Scientist: The target is a bacterial putative tRNA (cytidine(34)-2'-O)-methyltransferase.

Its sequence is: MIHVVLFQPEIAPNTGNVGRMCALTRSRLHLIHPLGFVINDRNLRRAGMDYWRALDVHEHRDWASFRASAVAPRRLWLFTTKSTRCFWDARFEDGDGLVFGNEGSGAPEWLHAEIGDEQRVTIPHANPELRSLNLSTAAGIATYEALRQVGLPTQSRAES

The starting minibinder is: MTAEEALDRLFEIMQEAYEKNGMYKDENGELRTDFSEYEPEMKELFEKLKEYYDEGDPEAEKAILRVYLYIGALSPELEEFLERLLQ

Structure prediction before any mutation:
């Protein structure tokens, strides 16, 4: 199982897309408050997000509460454009957490410092002049690489 | 008003405040939203949830836990009010 951790996400559709991916991959989603939007079961139903009810999602008041939580991953990887280490070189393990900063500011410096150089990674761009990947795109790419390494429960060569 | 309805109203207020006032970092680096025009109604709703909680309503307990997730975006006054109310 892989954990996906969104630090103070600001844009509801991006979080919804990450949630859909987490539901499909049986990954645990962590949302670190404050969010830039309110999660309400009624509004989720109106938006046709039925998968949210089956999603293994956990909301945390702040980073400290997340780190203290019994459901939190022990090992964390920070996906950041401020790292030169390509995420393909990372060795992911079952139960690892993949951390993504928010859409406006990314991750703060103290979070970079807490994770440490060896577990800060980047998704490489062929064109360095363009903006970084959308949050949900980055989370999807990172999660599927981690799952390629640790195994997808329903992934079987004989079934394809 | 039920505990669920009180929570829904609080979330409507929070969403309206986020959209109208945005979020900002205070002098301590904490993310906040300006709730000043909503504080009287928010305090009444917090008190209502506390009443239901004191009566043993499990939906009020769940609602309070949900509100507490958003405490970091509240004004210092609302945060302190909620914390004192729930002691």
């Amino acid at each position: 199982m892989i954990h996906v951790v969104l630090f103070q996400p600001e844009i509801a559709p991006n979080t919804g897309n990450v949630g859909r991916m987490c539901a499909l991959t049986r990954s645990r989603l962590h949302l670190i408050h404050p969010l830039g939007f309110v999660i309400n079961d009624r509004n989720l139903r109106r938006a046709g997000m039925d998968y949210w009810r089956a999603l293994d999602v956990h909301e945390h008041r702040d980073w400290a509460s997340f780190r203290a939580s019994a459901v939190a991953p022990r090992r964390l990887w920070l996906f950041t454009t401020k790292s030169t280490r390509c995420f393909w070189d990372a060795r992911f393990e079952d139960g690892d957490g993949l951390v993504f900063g928010n859409e406006g500011s990314g991750a703060p410096e103290w979070l970079h410092a807490e994770i440490g150089d060896e577990q800060r990674v980047t998704i490489p761009h062929a064109n360095p002049e363009l903006r970084s990947l959308n949050l949900s795109t980055a989370a999807g790419i990172a999660t599927y690489e981690a799952l390629r390494q640790v195994g997808l429960p329903t992934q079987s060569r004989a079934e394809s | 008003m039920t505990a669920e309805e009180a929570l829904d109203r609080l979330f409507e207020i929070m969403q309206e405040a986020y959209e109208k006032n945005g979020m900002y970092k205070d002098e301590n680096g904490e993310l906040r939203t300006d709730f000043s025009e909503y504080e009287p109604e928010m305090k009444e709703l917090f008190e209502k949830l506390k009443e239901y909680y004191d009566e043993g309503d499990p939906e009020a307990e769940k609602a309070i836990l949900r509100v507490y997730l958003y405490i970091g975006a509240l004004s210092p006054e609302l945060e302190e009010f909620l914390e004192r109310l729930l002691q």

Colleague: Every structure and outcome here comes from a prediction model, with no binding measured.

Scientist: Would you expect the first step, Y18W/M23F, to help this binder engage the target?

Colleague: No, it is predicted to hinder engagement. In the starting binder, Y18 on helix 1 rests against target F37 and V38, and loop residue M23 against target G36. Bulkier rings may fit that target loop poorly, but the variant has no reliable placement to check. The start remains the current lead.

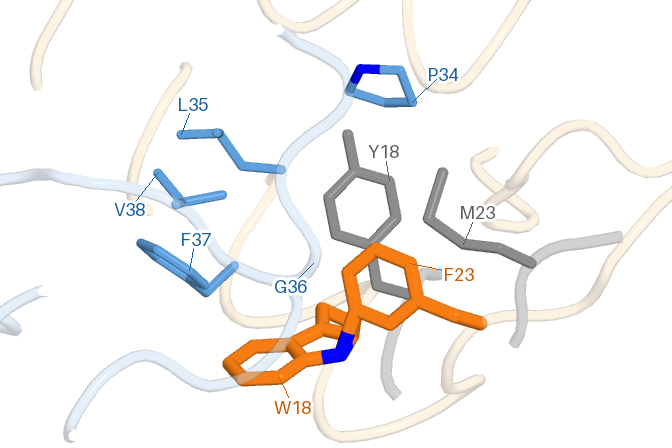
Y18W/M23F beside target P34 through V38, with old side chains in gray, new ones in orange and target residues in blue. Each close-up shows one of several predicted models, with close polar atoms joined by dashes; the text follows the consensus of the predictions, so the two can differ.

Scientist: What consequence does Y18V/M23Y/L69D/Y70H have for binding?

Colleague: Predicted binding becomes much weaker, so the lead stands. This step also alters helix 3, where binder L69 lies against target H33, E59, H60 and R61. Binder Y70 touches target H33 and V38 and hydrogen bonds to the I39 backbone. A charge at 69 and a shorter ring at 70 could disrupt that packing, though the new arrangement is uncertain and no single mutation can be blamed.

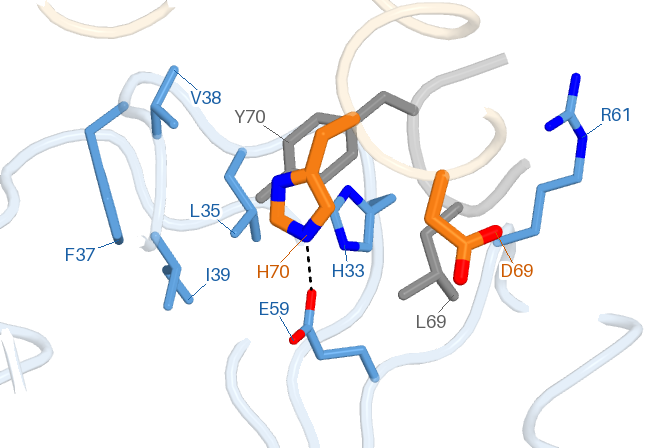
Y70H and L69D near target H33, V38, I39, E59 and R61.

Scientist: How does L69D/Y70F fare against the current lead?

Colleague: It fares worse in the prediction and is dropped. Phenylalanine keeps the ring at binder position 70 but lacks the hydroxyl that reached the target's I39 backbone, while aspartate gives up leucine's nonpolar surface. Either loss could matter, and there is no dependable complex to inspect.

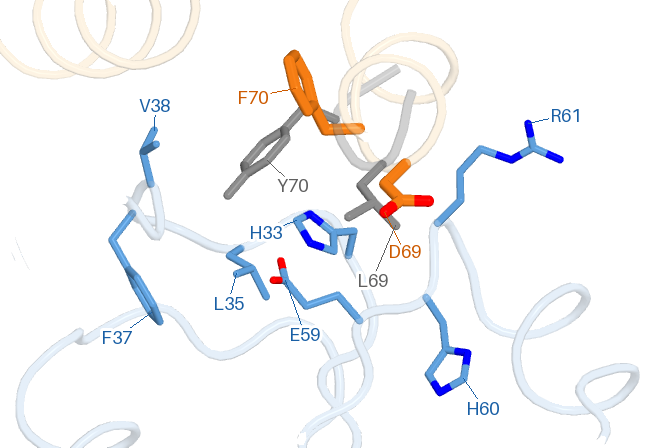
L69D/Y70F laid onto the earlier design's pose, with target H33, V38, E59, H60 and R61.

Scientist: Should F11L/Y70R help the binder engage?

Colleague: No, it is expected to hinder engagement severely, and neither mutation is kept. Binder F11 and Y70 both press aromatic rings against target V38, from different helices. Replacing both, one with a flexible charged chain, plausibly leaves that valine poorly covered, although the model cannot place this variant with confidence.

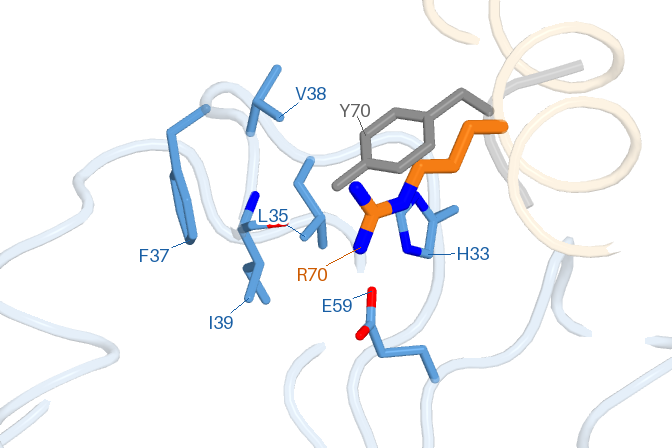
Y70R laid onto the earlier design's pose, among target H33, L35, V38, I39 and E59.

Scientist: What does Q15I/L69H do to binding?

Colleague: Modelled binding becomes weaker, leaving the lead unchanged. Binder Q15 hydrogen bonds to the backbone of target V38, which an isoleucine side chain cannot do. Histidine at 69 brings a polar ring to where leucine met target H33 and R61. Both are possible costs, but how the variant sits is unresolved.

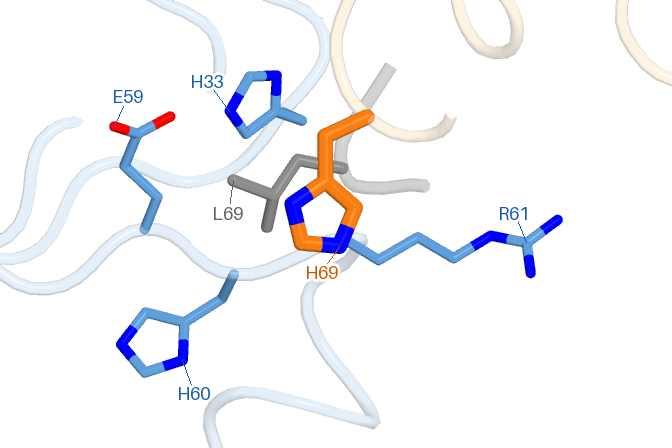
L69H beside target H33, E59, H60 and R61.

Scientist: How does A73P compare with the current lead?

Colleague: It is predicted to fare far worse and is set aside. Binder A73, late in helix 3, touches target P34. Proline restricts the backbone and removes an amide hydrogen, so it can alter a helix end. With no trustworthy placement for the variant, though, the contacts don't explain the result.

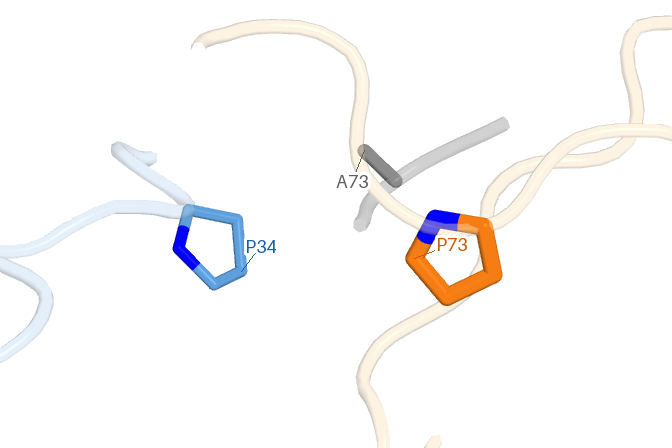
A73P laid onto the earlier design's pose, next to target P34.

Scientist: Would you expect D8A to help engagement?

Colleague: No, the prediction is that it hinders engagement greatly, so D8 stays. This aspartate on binder helix 1 forms a salt bridge with target R42, and alanine has no charge to offer. The variant's position is uncertain, but the result suggests that the starting design depends on an acidic partner for that arginine.

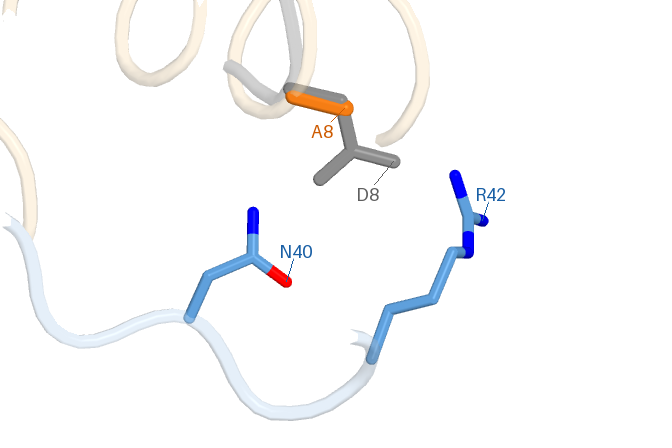
D8A laid onto the earlier design's pose, near target N40 and R42.

Scientist: What consequence does M14F/A73P have?

Colleague: Predicted binding becomes much stronger, and this is now the current lead. Where binder A73 met only target P34, P73 lies against H33, P34 and R61. On helix 1, binder F14 only grazes target V38, as the methionine did.

Since A73P alone was far worse, its effect appears to depend on position 14. Phenylalanine might adjust the binder's own packing so that proline fits, but the contacts don't show that. Without M14F alone, its separate contribution is unknown.

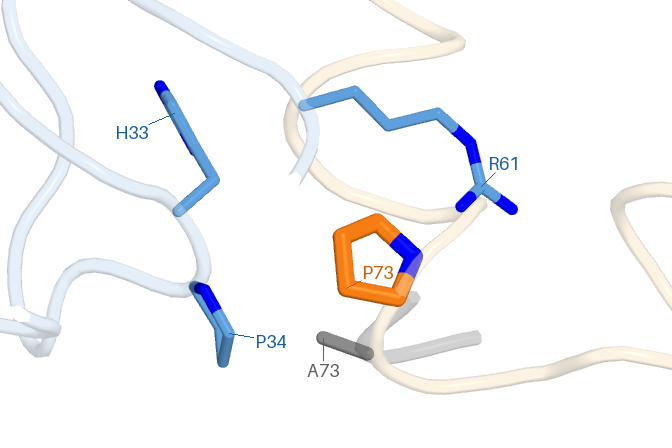
A73P with target H33, P34 and R61, the old binder laid onto the new pose.

Scientist: How does Y18L fare against that lead?

Colleague: It fares far better in the model and is carried forward. Binder Y18 lay against target F37 and V38, whereas leucine settles against G36. Glycine has no side chain, so a compact partner may let helix 1 approach more closely. Consistent with that, binder F14 and Q15 now pack against target V38, and binder E12 gains a salt bridge to target R42. A backbone hydrogen bond from binder G72 to target R61 is lost.

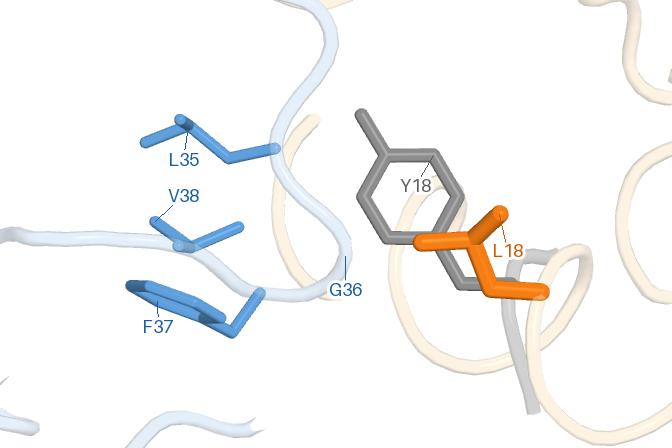
Y18L beside target L35, G36, F37 and V38.

Scientist: Should F11S/L18D/R66H/P73W help the binder engage?

Colleague: No, it is expected to hinder engagement badly, and the lead holds. Binder F11 covered target V38 and N40, L18 met target G36, and P73 met target P34 and R61. Binder R66 paired with target E59 and hydrogen bonded to the I39 backbone. The step makes two nonpolar contacts polar, shortens and largely neutralizes residue 66, and adds bulk at 73. Any of these could contribute, and no convincing complex emerges.

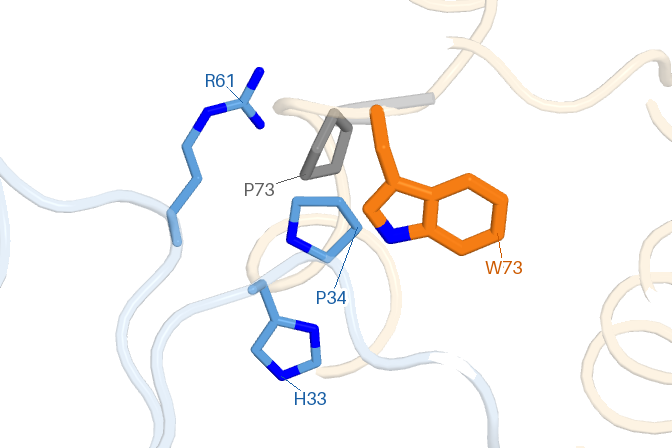
P73W laid onto the earlier design's pose, with target H33, P34 and R61.

Scientist: What does E79V do to binding?

Colleague: Computed binding becomes much weaker, so E79 is retained. From binder helix 4, the glutamate forms a salt bridge with target R61, while valine makes no lasting contact with the target. Binder L69 and P73 also lie against that arginine, so it probably needs a countercharge alongside the nonpolar packing.

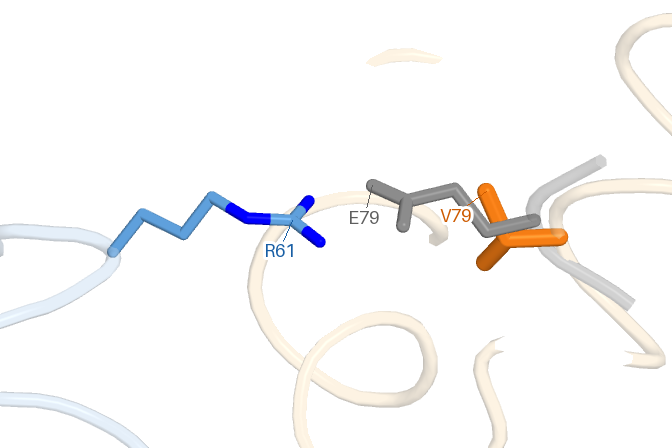
E79V beside target R61.

Scientist: How does F14L/Y70S/P73Y/L74M compare with the current lead?

Colleague: It is predicted to fare far worse and is not kept. In the lead, binder F14 touches target F37 and V38, and binder P73 and L74 both meet target P34. Binder Y70 lies against target H33, L35 and V38, hydrogen bonding to E59 and the I39 backbone. Serine is too short to do all that, making it a reasonable suspect, but four mutations and an uncertain placement leave the cause open.

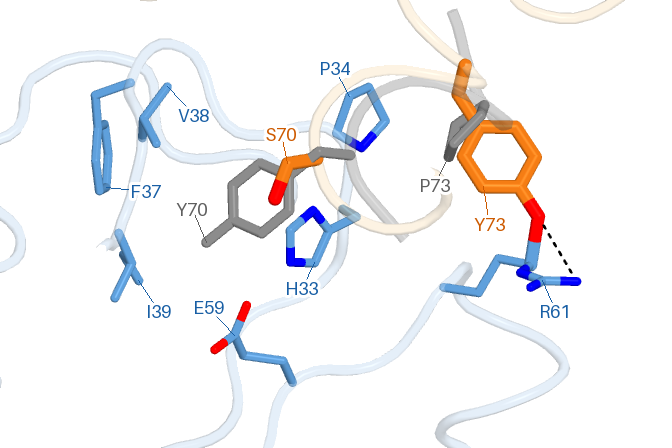
Y70S and P73Y near target H33, P34, V38, I39, E59 and R61.

Scientist: Would you expect E12D/L31K/L65E/Y68L to help engagement?

Colleague: Yes, it is predicted to help, and all four mutations enter the current lead. On binder strand 2, L31 touched only target P34. Lysine keeps that contact, packs and hydrogen bonds with target Q8, and forms a salt bridge with target E10. Its hydrocarbon stem and charged tip seem suited to this mixed patch.

Binder D12 preserves the bridge to target R42, and position 65 has no stable target contact before or after. Binder Y68 had a backbone hydrogen bond to target R61, which L68 only brushes. L31K shows the clearest new contacts, but its effect isn't isolated.

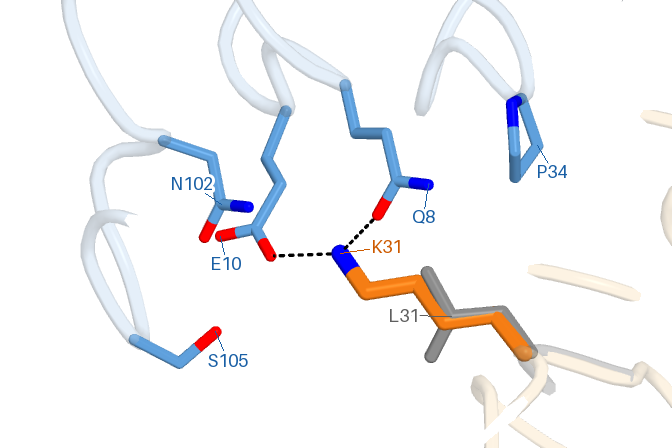
L31K with target Q8, E10, P34, N102 and S105.

Scientist: What consequence does P73H have for binding?

Colleague: Predicted binding becomes weaker, so proline stays. Binder H73 still rests against target P34 and R61, and even adds a hydrogen bond to the R61 backbone. The contacts therefore don't account for the decline, though proline's rigidity may be useful in this version of the binder.

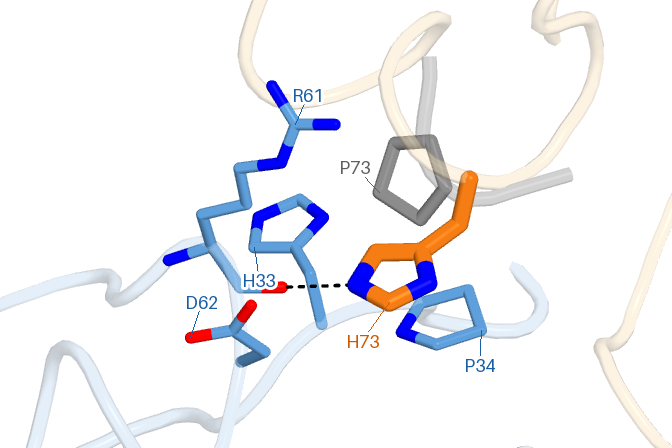
P73H beside target H33, P34, R61 and D62.

Scientist: How does L69D on its own fare against the current lead?

Colleague: It fares far worse in the prediction and is dropped. Binder D69 keeps the backbone hydrogen bond to target H33 and still touches H33 and R61, but loses leucine's packing against E59 and H60. Binder K31 also stops packing against target Q8. Less nonpolar surface and a negative charge near target E59 are likely costs, which fits the earlier declines in variants containing L69D.

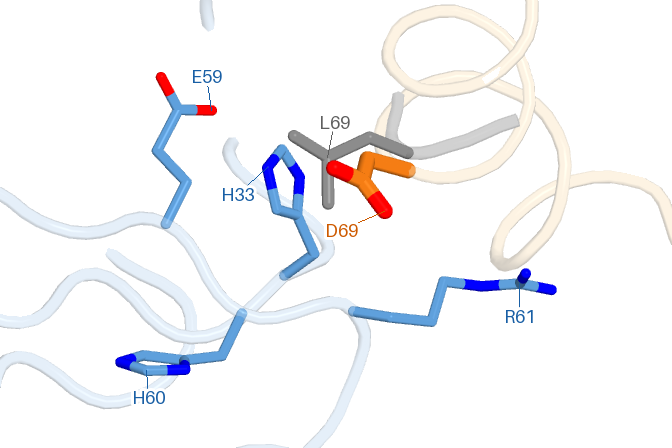
L69D with target H33, E59, H60 and R61.

Scientist: Which design comes out best overall?

Colleague: The one carrying E12D/M14F/Y18L/L31K/L65E/Y68L/A73P. It is predicted to bind far better than the start, with a confidently modelled interface.

Its sequence is: MTAEEALDRLFDIFQEALEKNGMYKDENGEKRTDFSEYEPEMKELFEKLKEYYDEGDPEAEKAIERVLLYIGPLSPELEEFLERLLQ

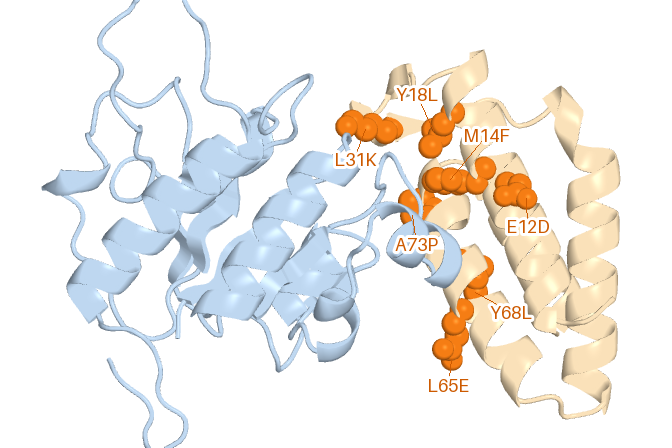
The whole final complex, with the target in pale blue, the binder in pale orange and side chains that differ from the start as orange spheres.

Scientist: What does this target want from a binder?

Colleague: The predictions favor close, mostly nonpolar packing along the target loop from H33 to V38. Binder F11, F14 and Q15 gather around target V38, a compact leucine at 18 meets target G36, and binder P73 and L74 cover target P34. That proline is favored only in designs that also have F14. Helix 3 also supplies leucine at 69 against target H33 and E59 through R61, and tyrosine at 70 for both its ring and its hydroxyl, though Y70 was only changed alongside other residues.

Around that patch they favor complementary charges: binder E79 for target R61, an acid on helix 1 for target R42 (D8 at the start, D12 in the best design), binder R66 for target E59, and probably binder K31 for target E10. They disfavor removing the acid at binder position 8 or 79, putting aspartate at 69, and exchanging the established P73 for histidine, even though that adds a hydrogen bond.